Mutational analysis of a nanobody designed against cgi121

The target was the EKC/KEOPS complex subunit cgi121 of Schizosaccharomyces pombe.

Target sequence: MILPLFPETQVHVFVYENVSNCAAIHEQLISQNPIYDYAFLDAATILYKKQVYSAIIRALEDRRDEQMKTKTIHSEVILSLSPKTEISSAFRQFSMTKKSKNIVVVKIDSKLTEEEEFERLDKLVEGNRVEFSDEELQKLIDFKVLKKNYKLDPSTLENPLASILSSIALRGYS

Starting nanobody (both chains numbered sequentially): QVQLVESGGGLVQAGGSLRLSCAASGRTFSGYAMAWFRRAPGKEREFVAAISWRGGSTFYTDSVKGRFTISRDHAKNTVSLQMNSLRPEDTAVYYCAAEPGYALFDTASEYDYWGQGTRVTVSA

This is the structural model for those sequences.
């Protein structure tokens, strides 16, 4: 996918359910293996496509404006999901862990088609690909985690999209 | 509820200028991306311009680049479209749209909040 604001930047987003090798992937990320240069998110924290796209757009704007707080664009996406500025909290709350079961995987600056990137990623992830859609994400979300991460109260839980997107947009900076 | 209200439409001769304004009533749209779309007679709604919530990022459809300028005023909670060098093909109903977050899209289905529209007619 190409975002209109960043026409030279190709982005792909994949969703996997029932992933059996998150621990192995996690060790490769710690080792900074360049084959694993993606953002690996815990799907239990992601309810909407727009949640992911908003974090991507914020990360790309911060890169363009030389305002990134982390070392890579993929780590910046993880930070950008958070309503808070603390880097360690963002990674703890949104990154895939060794115990994750379902994941969302983001590739920014891809030089491959979606199919080509999927073929590459599918060799790394032992799980079942599902569609990146609000319907599939809603099956994988943990609403307790979502409520805690974005401090949603009962009055906003029926339609939390605007509250979540505003938290991403207004995080700590104007 | 949150409402978007466009103003500034009217009749103008080719080569002239108009400035459209979109005011948000209710709550501040400081965390929202804003866009202008238009619908010409007998055609589908098309993207014109968008601006990020901080105002630092803008983009335009090719046919209006260099002629139209989108801007926003956070203190007044408004977005504006300055339209210069108007042509008869710019004749349309112009709609203001808003979407929370950072998402800047050129597709109408991605925007949840819409104004009622303001009519712009450019005579030959």
């Amino acid at each position: 996918m190409i975002l209109p604001l960043f026409p030279e930047t190709q982005v792909h987003v994949f969703v996997y359910e029932n992933v059996s090798n998150c621990a192995a992937i996690h060790e490769q990320l710690i080792s900074q293996n360049p084959i694993y240069d993606y953002a690996f998110l815990d799907a239990a924290t992601i309810l909407y496509k727009k949640q992911v796209y908003s974090a991507i757009i914020r990360a790309l704007e911060d890169r363009r404006d030389e305002q990134m707080k982390t070392k890579t664009i993929h780590s910046e996406v993880i930070l950008s999901l958070s309503p808070k500025t603390e880097i360690s909290s963002a990674f703890r709350q949104f990154s895939m862990t060794k115990k994750s079961k379902n994941i969302v995987v983001v590739k920014i600056d891809s030089k491959l088609t979606e199919e080509e990137e999927f073929e590459r990623l599918d060799k790394l992830v032992e799980g079942n690909r599902v569609e990146f859609s609000d319907e599939e994400l809603q099956k994988l979300i943990d609403f307790k985690v979502l409520k805690k991460n974005y401090k949603l109260d009962p009055s906003t839980l029926e339609n939390p999209l605007a509250s979540i997107l505003s938290s991403i947009a207004l995080r700590g900076y104007s | 509820q949150v409402q978007l209200v466009e103003s500034g439409g009217g009749l103008v001769q080719a080569g002239g200028s108009l400035r459209l304004s979109c005011a948000a009533s209710g709550r501040t749209f400081s965390g929202y991306a804003m866009a202008w779309f238009r619908r010409a007679p007998g055609k589908e709604r098309e993207f014109v311009a968008a601006i990020s919530w901080r105002g630092g990022s803008t983009f335009y459809t090719d046919s209006v680049k260099g002629r139209f300028t989108i801007s926003r005023d956070h203190a007044k909670n408004t977005v504006s479209l300055q339209m210069n060098s108007l042509r008869p093909e710019d004749t349309a109903v112009y709609y203001c749209a808003a979407e929370p977050g950072y998402a800047l899209f050129d597709t109408a289905s991605e925007y949840d909040y819409w104004g009622q529209g303001t009519r712009v007619t450019v005579s030959a």

All structures and outcomes were predictions, with no binding measurements behind them.

Round 1. Gly56Ser+Ser57Ala altered CDR2 of the starting design, the first parent. Gly56 had grazed target Arg64, while Ser57 had rested on target Leu5 and hydrogen-bonded to Glu61 and Arg64. The variant scored level with the parent and was not kept. Ala57 retained only the Leu5 contact, but Ser56 bonded to target Glu61, possibly compensating.

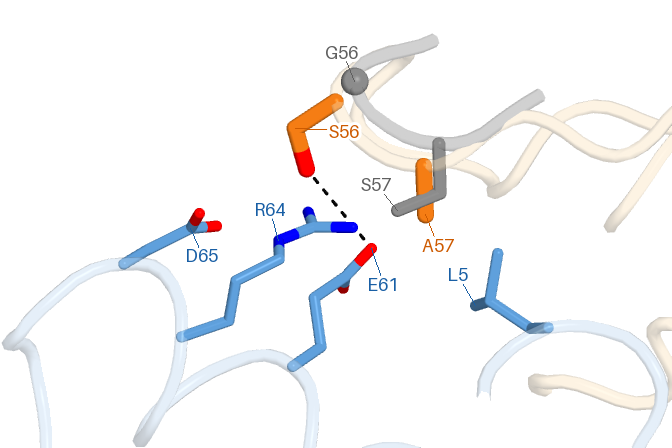
Ser57Ala and Gly56Ser, with old side chains in gray, new ones in orange and target Leu5, Glu61, Arg64 and Asp65 in blue. Throughout, dashed lines are the polar contacts of just the one model drawn; a bond that most other predictions lack is treated as absent in the text.

Round 2. Ser30Lys+Gly31Ser+Phe105Tyr changed two CDR1 residues that had skimmed target Leu170, and a CDR3 ring lying against target Tyr53. Predicted binding was essentially unchanged, and the parent stayed. Lys30 found no lasting partner, Ser31 hydrogen-bonded to target Ser166 and met Leu170, and Tyr105 leaned on target Lys50. These contacts brought no evident net benefit.

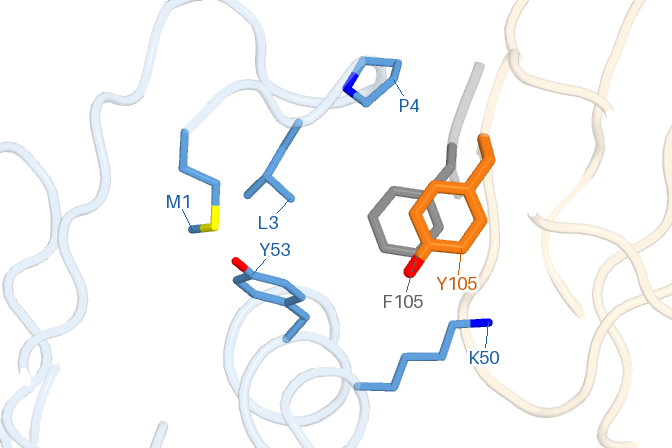
Phe105Tyr beside target Met1, Lys50 and Tyr53.

Round 3. In Ser30Lys+Ala50Thr+Ser57Asp, only Ser57 had been closely engaged, with target Leu5, Glu61 and Arg64. This variant scored below the parent and was dropped. It could not be placed reliably on the target. Repulsion between Asp57 and target Glu61 was a plausible cause, although that mutation was not tested alone.

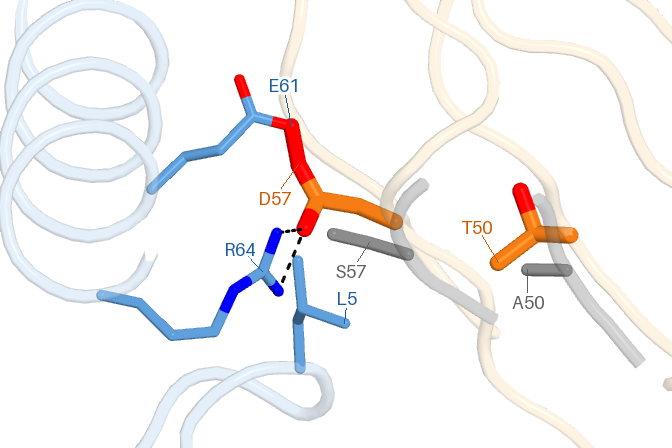
Ser57Asp and Ala50Thr with target Leu5, Glu61 and Arg64.

Round 4. Phe105Tyr+Glu110Tyr modified CDR3, where Phe105 had contacted target Tyr53 and the Glu110 backbone had hydrogen-bonded to target Lys50. By the model, the variant was less likely to bind, so the parent remained. No dependable binding geometry emerged. Because Tyr105 had been tolerated in round 2, suspicion fell on position 110, where a bulky neutral ring replaced an acid near the target lysine.

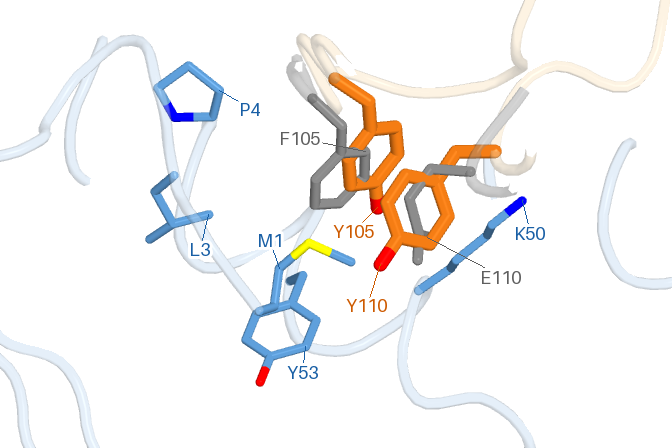
Phe105Tyr and Glu110Tyr with target Pro4, Lys50 and Tyr53.

Round 5. Arg27Phe+Ser30Lys+Ala50Thr+Asp106Asn spanned all three CDRs. Arg27 and Ala50 had lacked stable contacts, Ser30 had brushed target Leu170, and Asp106 had sat against target Pro4. The variant scored far above the parent and replaced it. Phe27 remained unengaged, Lys30 lightly touched target Leu170 and Tyr173, Thr50 just reached target Leu5, and Asn106 stayed on Pro4. The binder's Gly56 backbone gained a hydrogen bond to target Arg64, while Phe59 left Leu5. A neutral amide may have suited the nonpolar proline better than a carboxylate, but these small changes did not fully explain the gain.

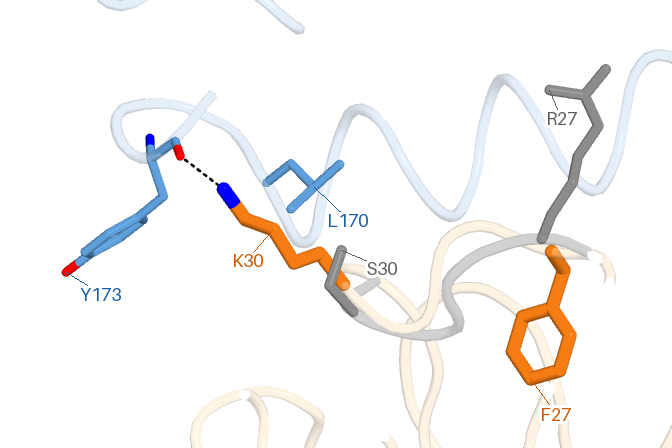
Ser30Lys and Arg27Phe with target Leu170 and Tyr173.

Round 6. Phe27Arg+Thr50Ser+Asn106Asp reverted the unengaged Phe27 and the asparagine on target Pro4, and trimmed the threonine near target Leu5. Binding became less likely by the model, and the mutations were discarded. Ser50 lost Leu5, Asp106 only grazed Pro4, and binder Trp53 lost its contact with target Tyr173 and its hydrogen bond to the Ala169 backbone. This suggested that Thr50, Asn106 or both had contributed to the preceding gain.

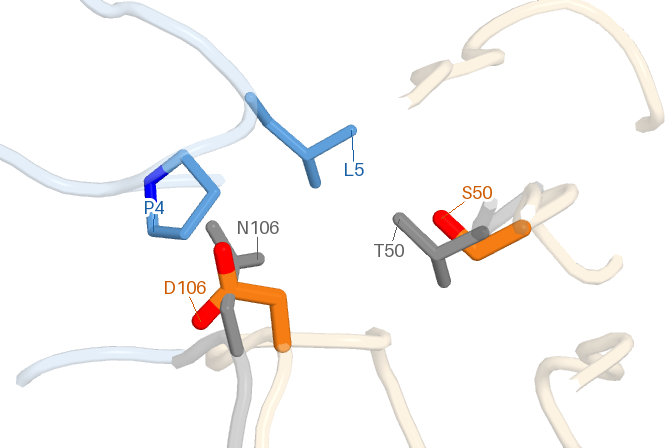
Asn106Asp and Thr50Ser with target Pro4 and Leu5.

Round 7. Gly56Ser+Phe59Ile+Leu104Ile replaced a glycine bonded through its backbone to target Arg64, a CDR2 ring on target Pro4, and a CDR3 leucine against target Lys50, Tyr53 and Ile57. Scoring above the parent, this design was carried forward. Ser56 hydrogen-bonded to target Glu61, Ile59 covered target Pro4 and Leu5, and Ile104 kept the leucine's partners. The added hydroxyl and nonpolar packing may have outweighed a lost salt bridge between binder Arg54 and target Asp62.

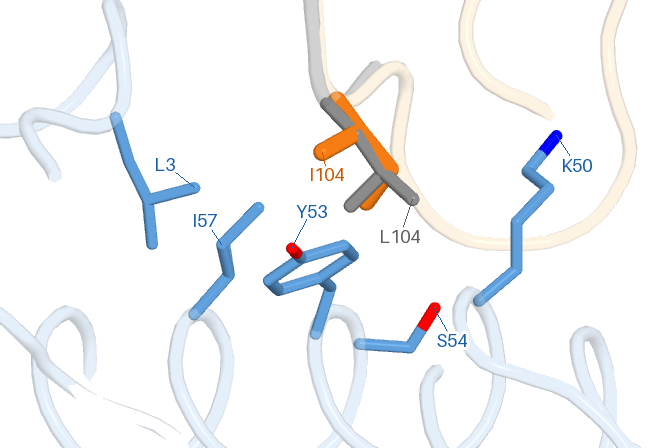
Leu104Ile with target Lys50, Tyr53 and Ile57.

Round 8. Tyr32Phe+Ile59Phe altered a CDR1 tyrosine at the fringe of target Ala162 and Ser166, and the isoleucine covering target Pro4 and Leu5. The model found it about as likely to bind as the parent, which was retained. Phe32 made no persistent contact and Phe59 held only Pro4. Binder Arg54 regained target Asp62 but approached the positively charged target Arg58, so gains and losses may have cancelled.

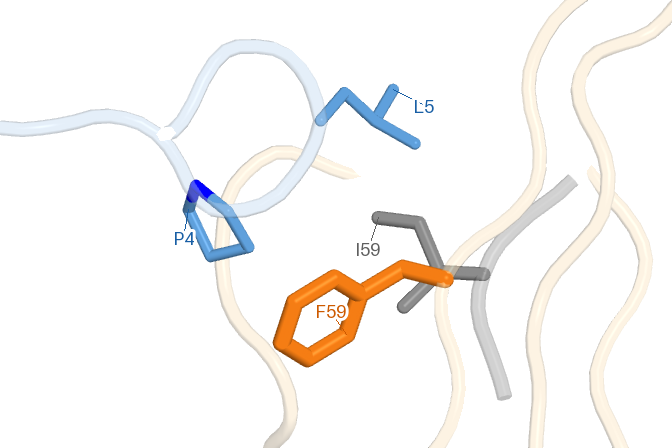
Ile59Phe beside target Pro4 and Leu5.

Round 9. The mutations were Arg54Ile+Pro100Ile+Tyr113His. Arg54 had formed salt bridges with target Glu61 and Asp65 and engaged Tyr173; in CDR3, Pro100 had touched target Ala162 and Leu165, while Tyr113 had no regular partner. The variant scored on a par with the parent and was set aside. Ile54 retained Tyr173, Ile100 met target Ala162 and Ser166, and His113 stayed free. The binder's Tyr102 backbone gained a bond to target Lys50, while Lys30 and Trp53 lost hydrogen bonds. The Arg54 salt bridges appeared dispensable in this combination.

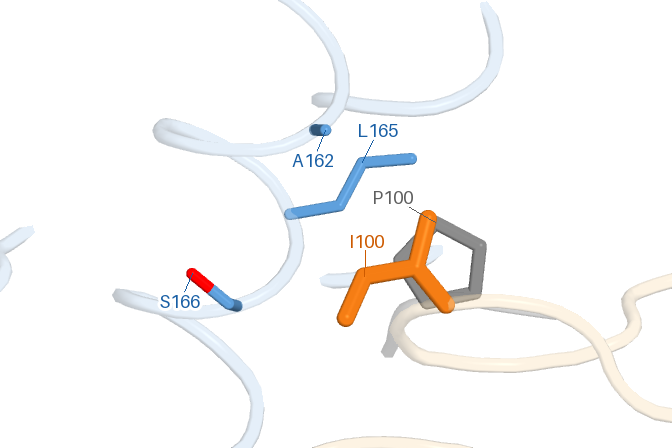
Pro100Ile with target Ala162, Leu165 and Ser166.

Round 10. Gly31Pro+Ile59Phe replaced a glycine loosely adjoining target Ser166 and Leu170, and the isoleucine on target Pro4 and Leu5. It scored below the parent and was rejected. Pro31 lay against target Ser166, Ala169 and Leu170, and Phe59 against target Pro4 and Pro7. However, binder Lys30 left Leu170, and both it and Trp53 lost hydrogen bonds to the target backbone. Since Phe59 had been tolerated in round 8, the rigid proline was the likelier cause, perhaps by displacing its neighbors.

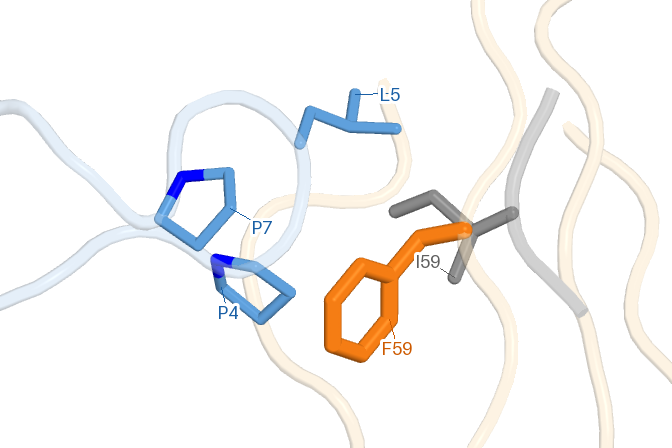
Ile59Phe with target Pro4, Leu5 and Pro7.

Round 11. Phe27Arg+Ala35Gly+Ile59Phe+Phe105Tyr changed two CDR1 residues without stable contacts, Ile59 on target Pro4 and Leu5, and Phe105 on target Met1 and Tyr53. The variant was more likely to bind, by the model, and became the parent. Arg27 and Gly35 remained unengaged, Phe59 held only Pro4, and Tyr105 added target Lys50 to the ring's contacts. Binder Ser52 and Arg54 gained interactions with target Glu61, although Lys30 and Trp53 again lost hydrogen bonds, so that loss alone could not explain round 10. Closer engagement of Lys50 and Glu61 may have helped, but no single mutation could be credited.

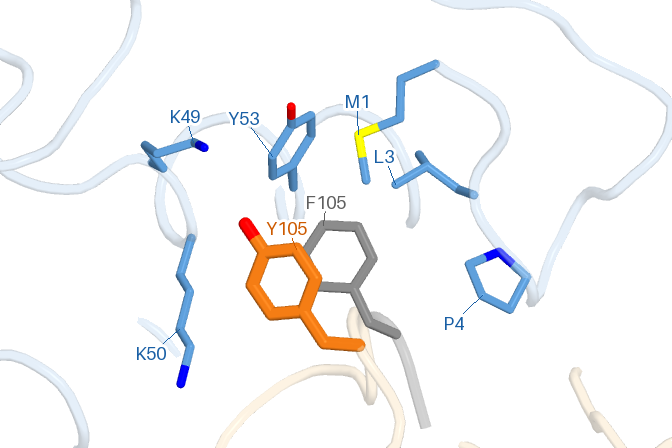
Phe105Tyr with target Met1, Lys49, Lys50 and Tyr53.

Round 12. Before Lys30Ala+Thr50Trp+Ile104Glu, Lys30 had lain on target Leu170, Thr50 had skimmed target Leu5, and Ile104 had pressed against target Lys50 and Tyr53. The variant scored far below the parent and was abandoned. Its position on the target was too uncertain to assign contacts. Glu104 may have buried a charge at a nonpolar contact, Trp50 may have crowded the interface, and removing Lys30 could have added to the cost.

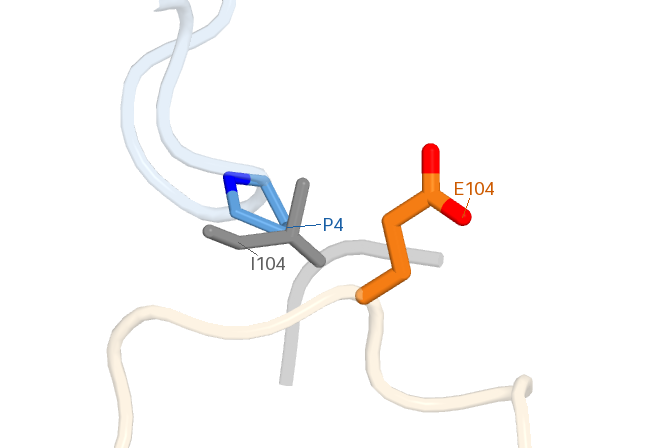
Ile104Glu with target Pro4, the parent superimposed on the variant's pose.

Round 13. Ser57Ala+Glu99Val+Ser109Glu removed a serine bonded to target Glu61 and Arg64 and changed two CDR3 residues without lasting contacts. The prediction hardly moved, and the parent stood. Ala57 rested against Glu61, Val99 and Glu109 were unengaged, and binder Tyr105 left target Lys50. As in round 1, the Ser57 hydrogen bonds seemed expendable, perhaps because Ser56 served the same patch.

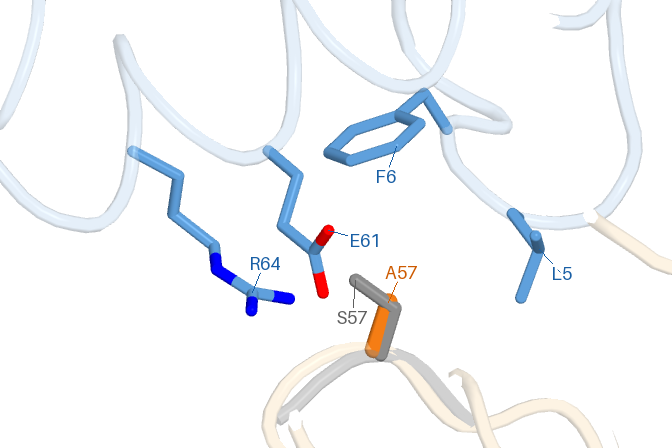
Ser57Ala with target Leu5, Phe6, Glu61 and Arg64.

Round 14. Thr58Ile+Glu99Val exchanged a CDR2 threonine that had grazed target Leu5, along with the unengaged Glu99. It scored about even with the parent and was not adopted. Neither new side chain gained contacts. Binder Ser57 and Phe59 settled onto Leu5, possibly offsetting the lost bonds from binder Ser52 and Arg54 to target Glu61 and Asp65, respectively.

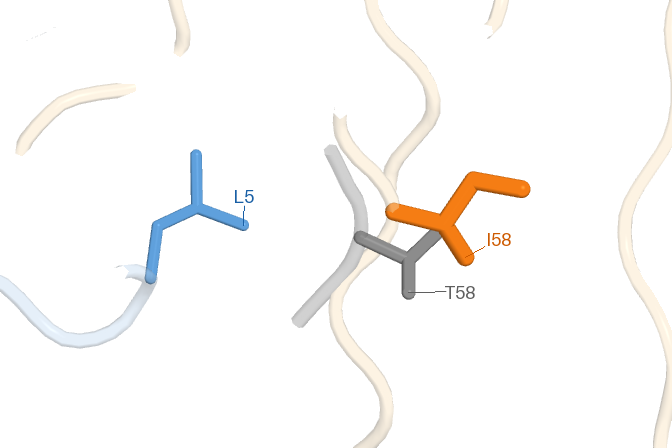
Thr58Ile beside target Leu5.

The best design came from round 11 and carried Ser30Lys+Ala35Gly+Ala50Thr+Gly56Ser+Leu104Ile+Phe105Tyr+Asp106Asn. It scored far above the start, with a confidently predicted interface.

Final sequence: QVQLVESGGGLVQAGGSLRLSCAASGRTFKGYAMGWFRRAPGKEREFVATISWRGSSTFYTDSVKGRFTISRDHAKNTVSLQMNSLRPEDTAVYYCAAEPGYAIYNTASEYDYWGQGTRVTVSA

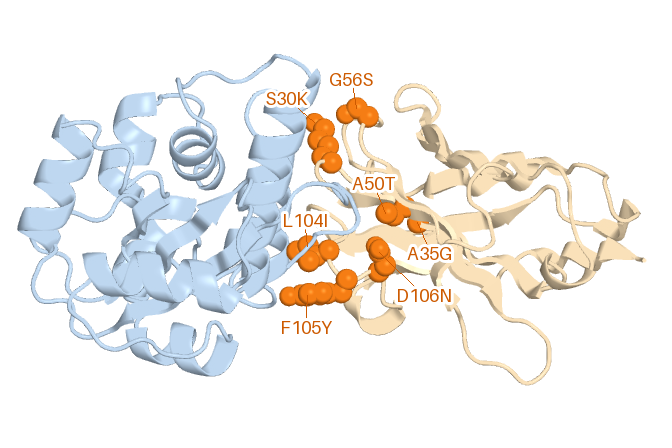
The final complex, with the target in pale blue, the binder in pale orange and side chains differing from the start as orange spheres.

Overall, the predictions favored small hydroxyl side chains at binder positions 52, 56 and 57, facing target Glu61, Arg64 and Asp65. Binder Arg54 added salt bridges, although it and Ser57 were replaceable in combinations. Binder Tyr102, never mutated, spanned target Leu5, the Ser54 to Glu61 stretch and Ala169. Target Lys50 and Tyr53 were best matched by an aliphatic residue at binder position 104 and an aromatic one at 105, with Glu110 pairing with the lysine. Target Pro4 and Leu5 appeared to suit a hydrophobic residue at 59, threonine at 50 and neutral asparagine at 106, while binder Lys30 and Trp53 covered target Leu170. Judged only from combined mutations, the predictions disfavored acids at binder positions 57, 104 and possibly 106, proline at 31, tryptophan at 50 and tyrosine at 110.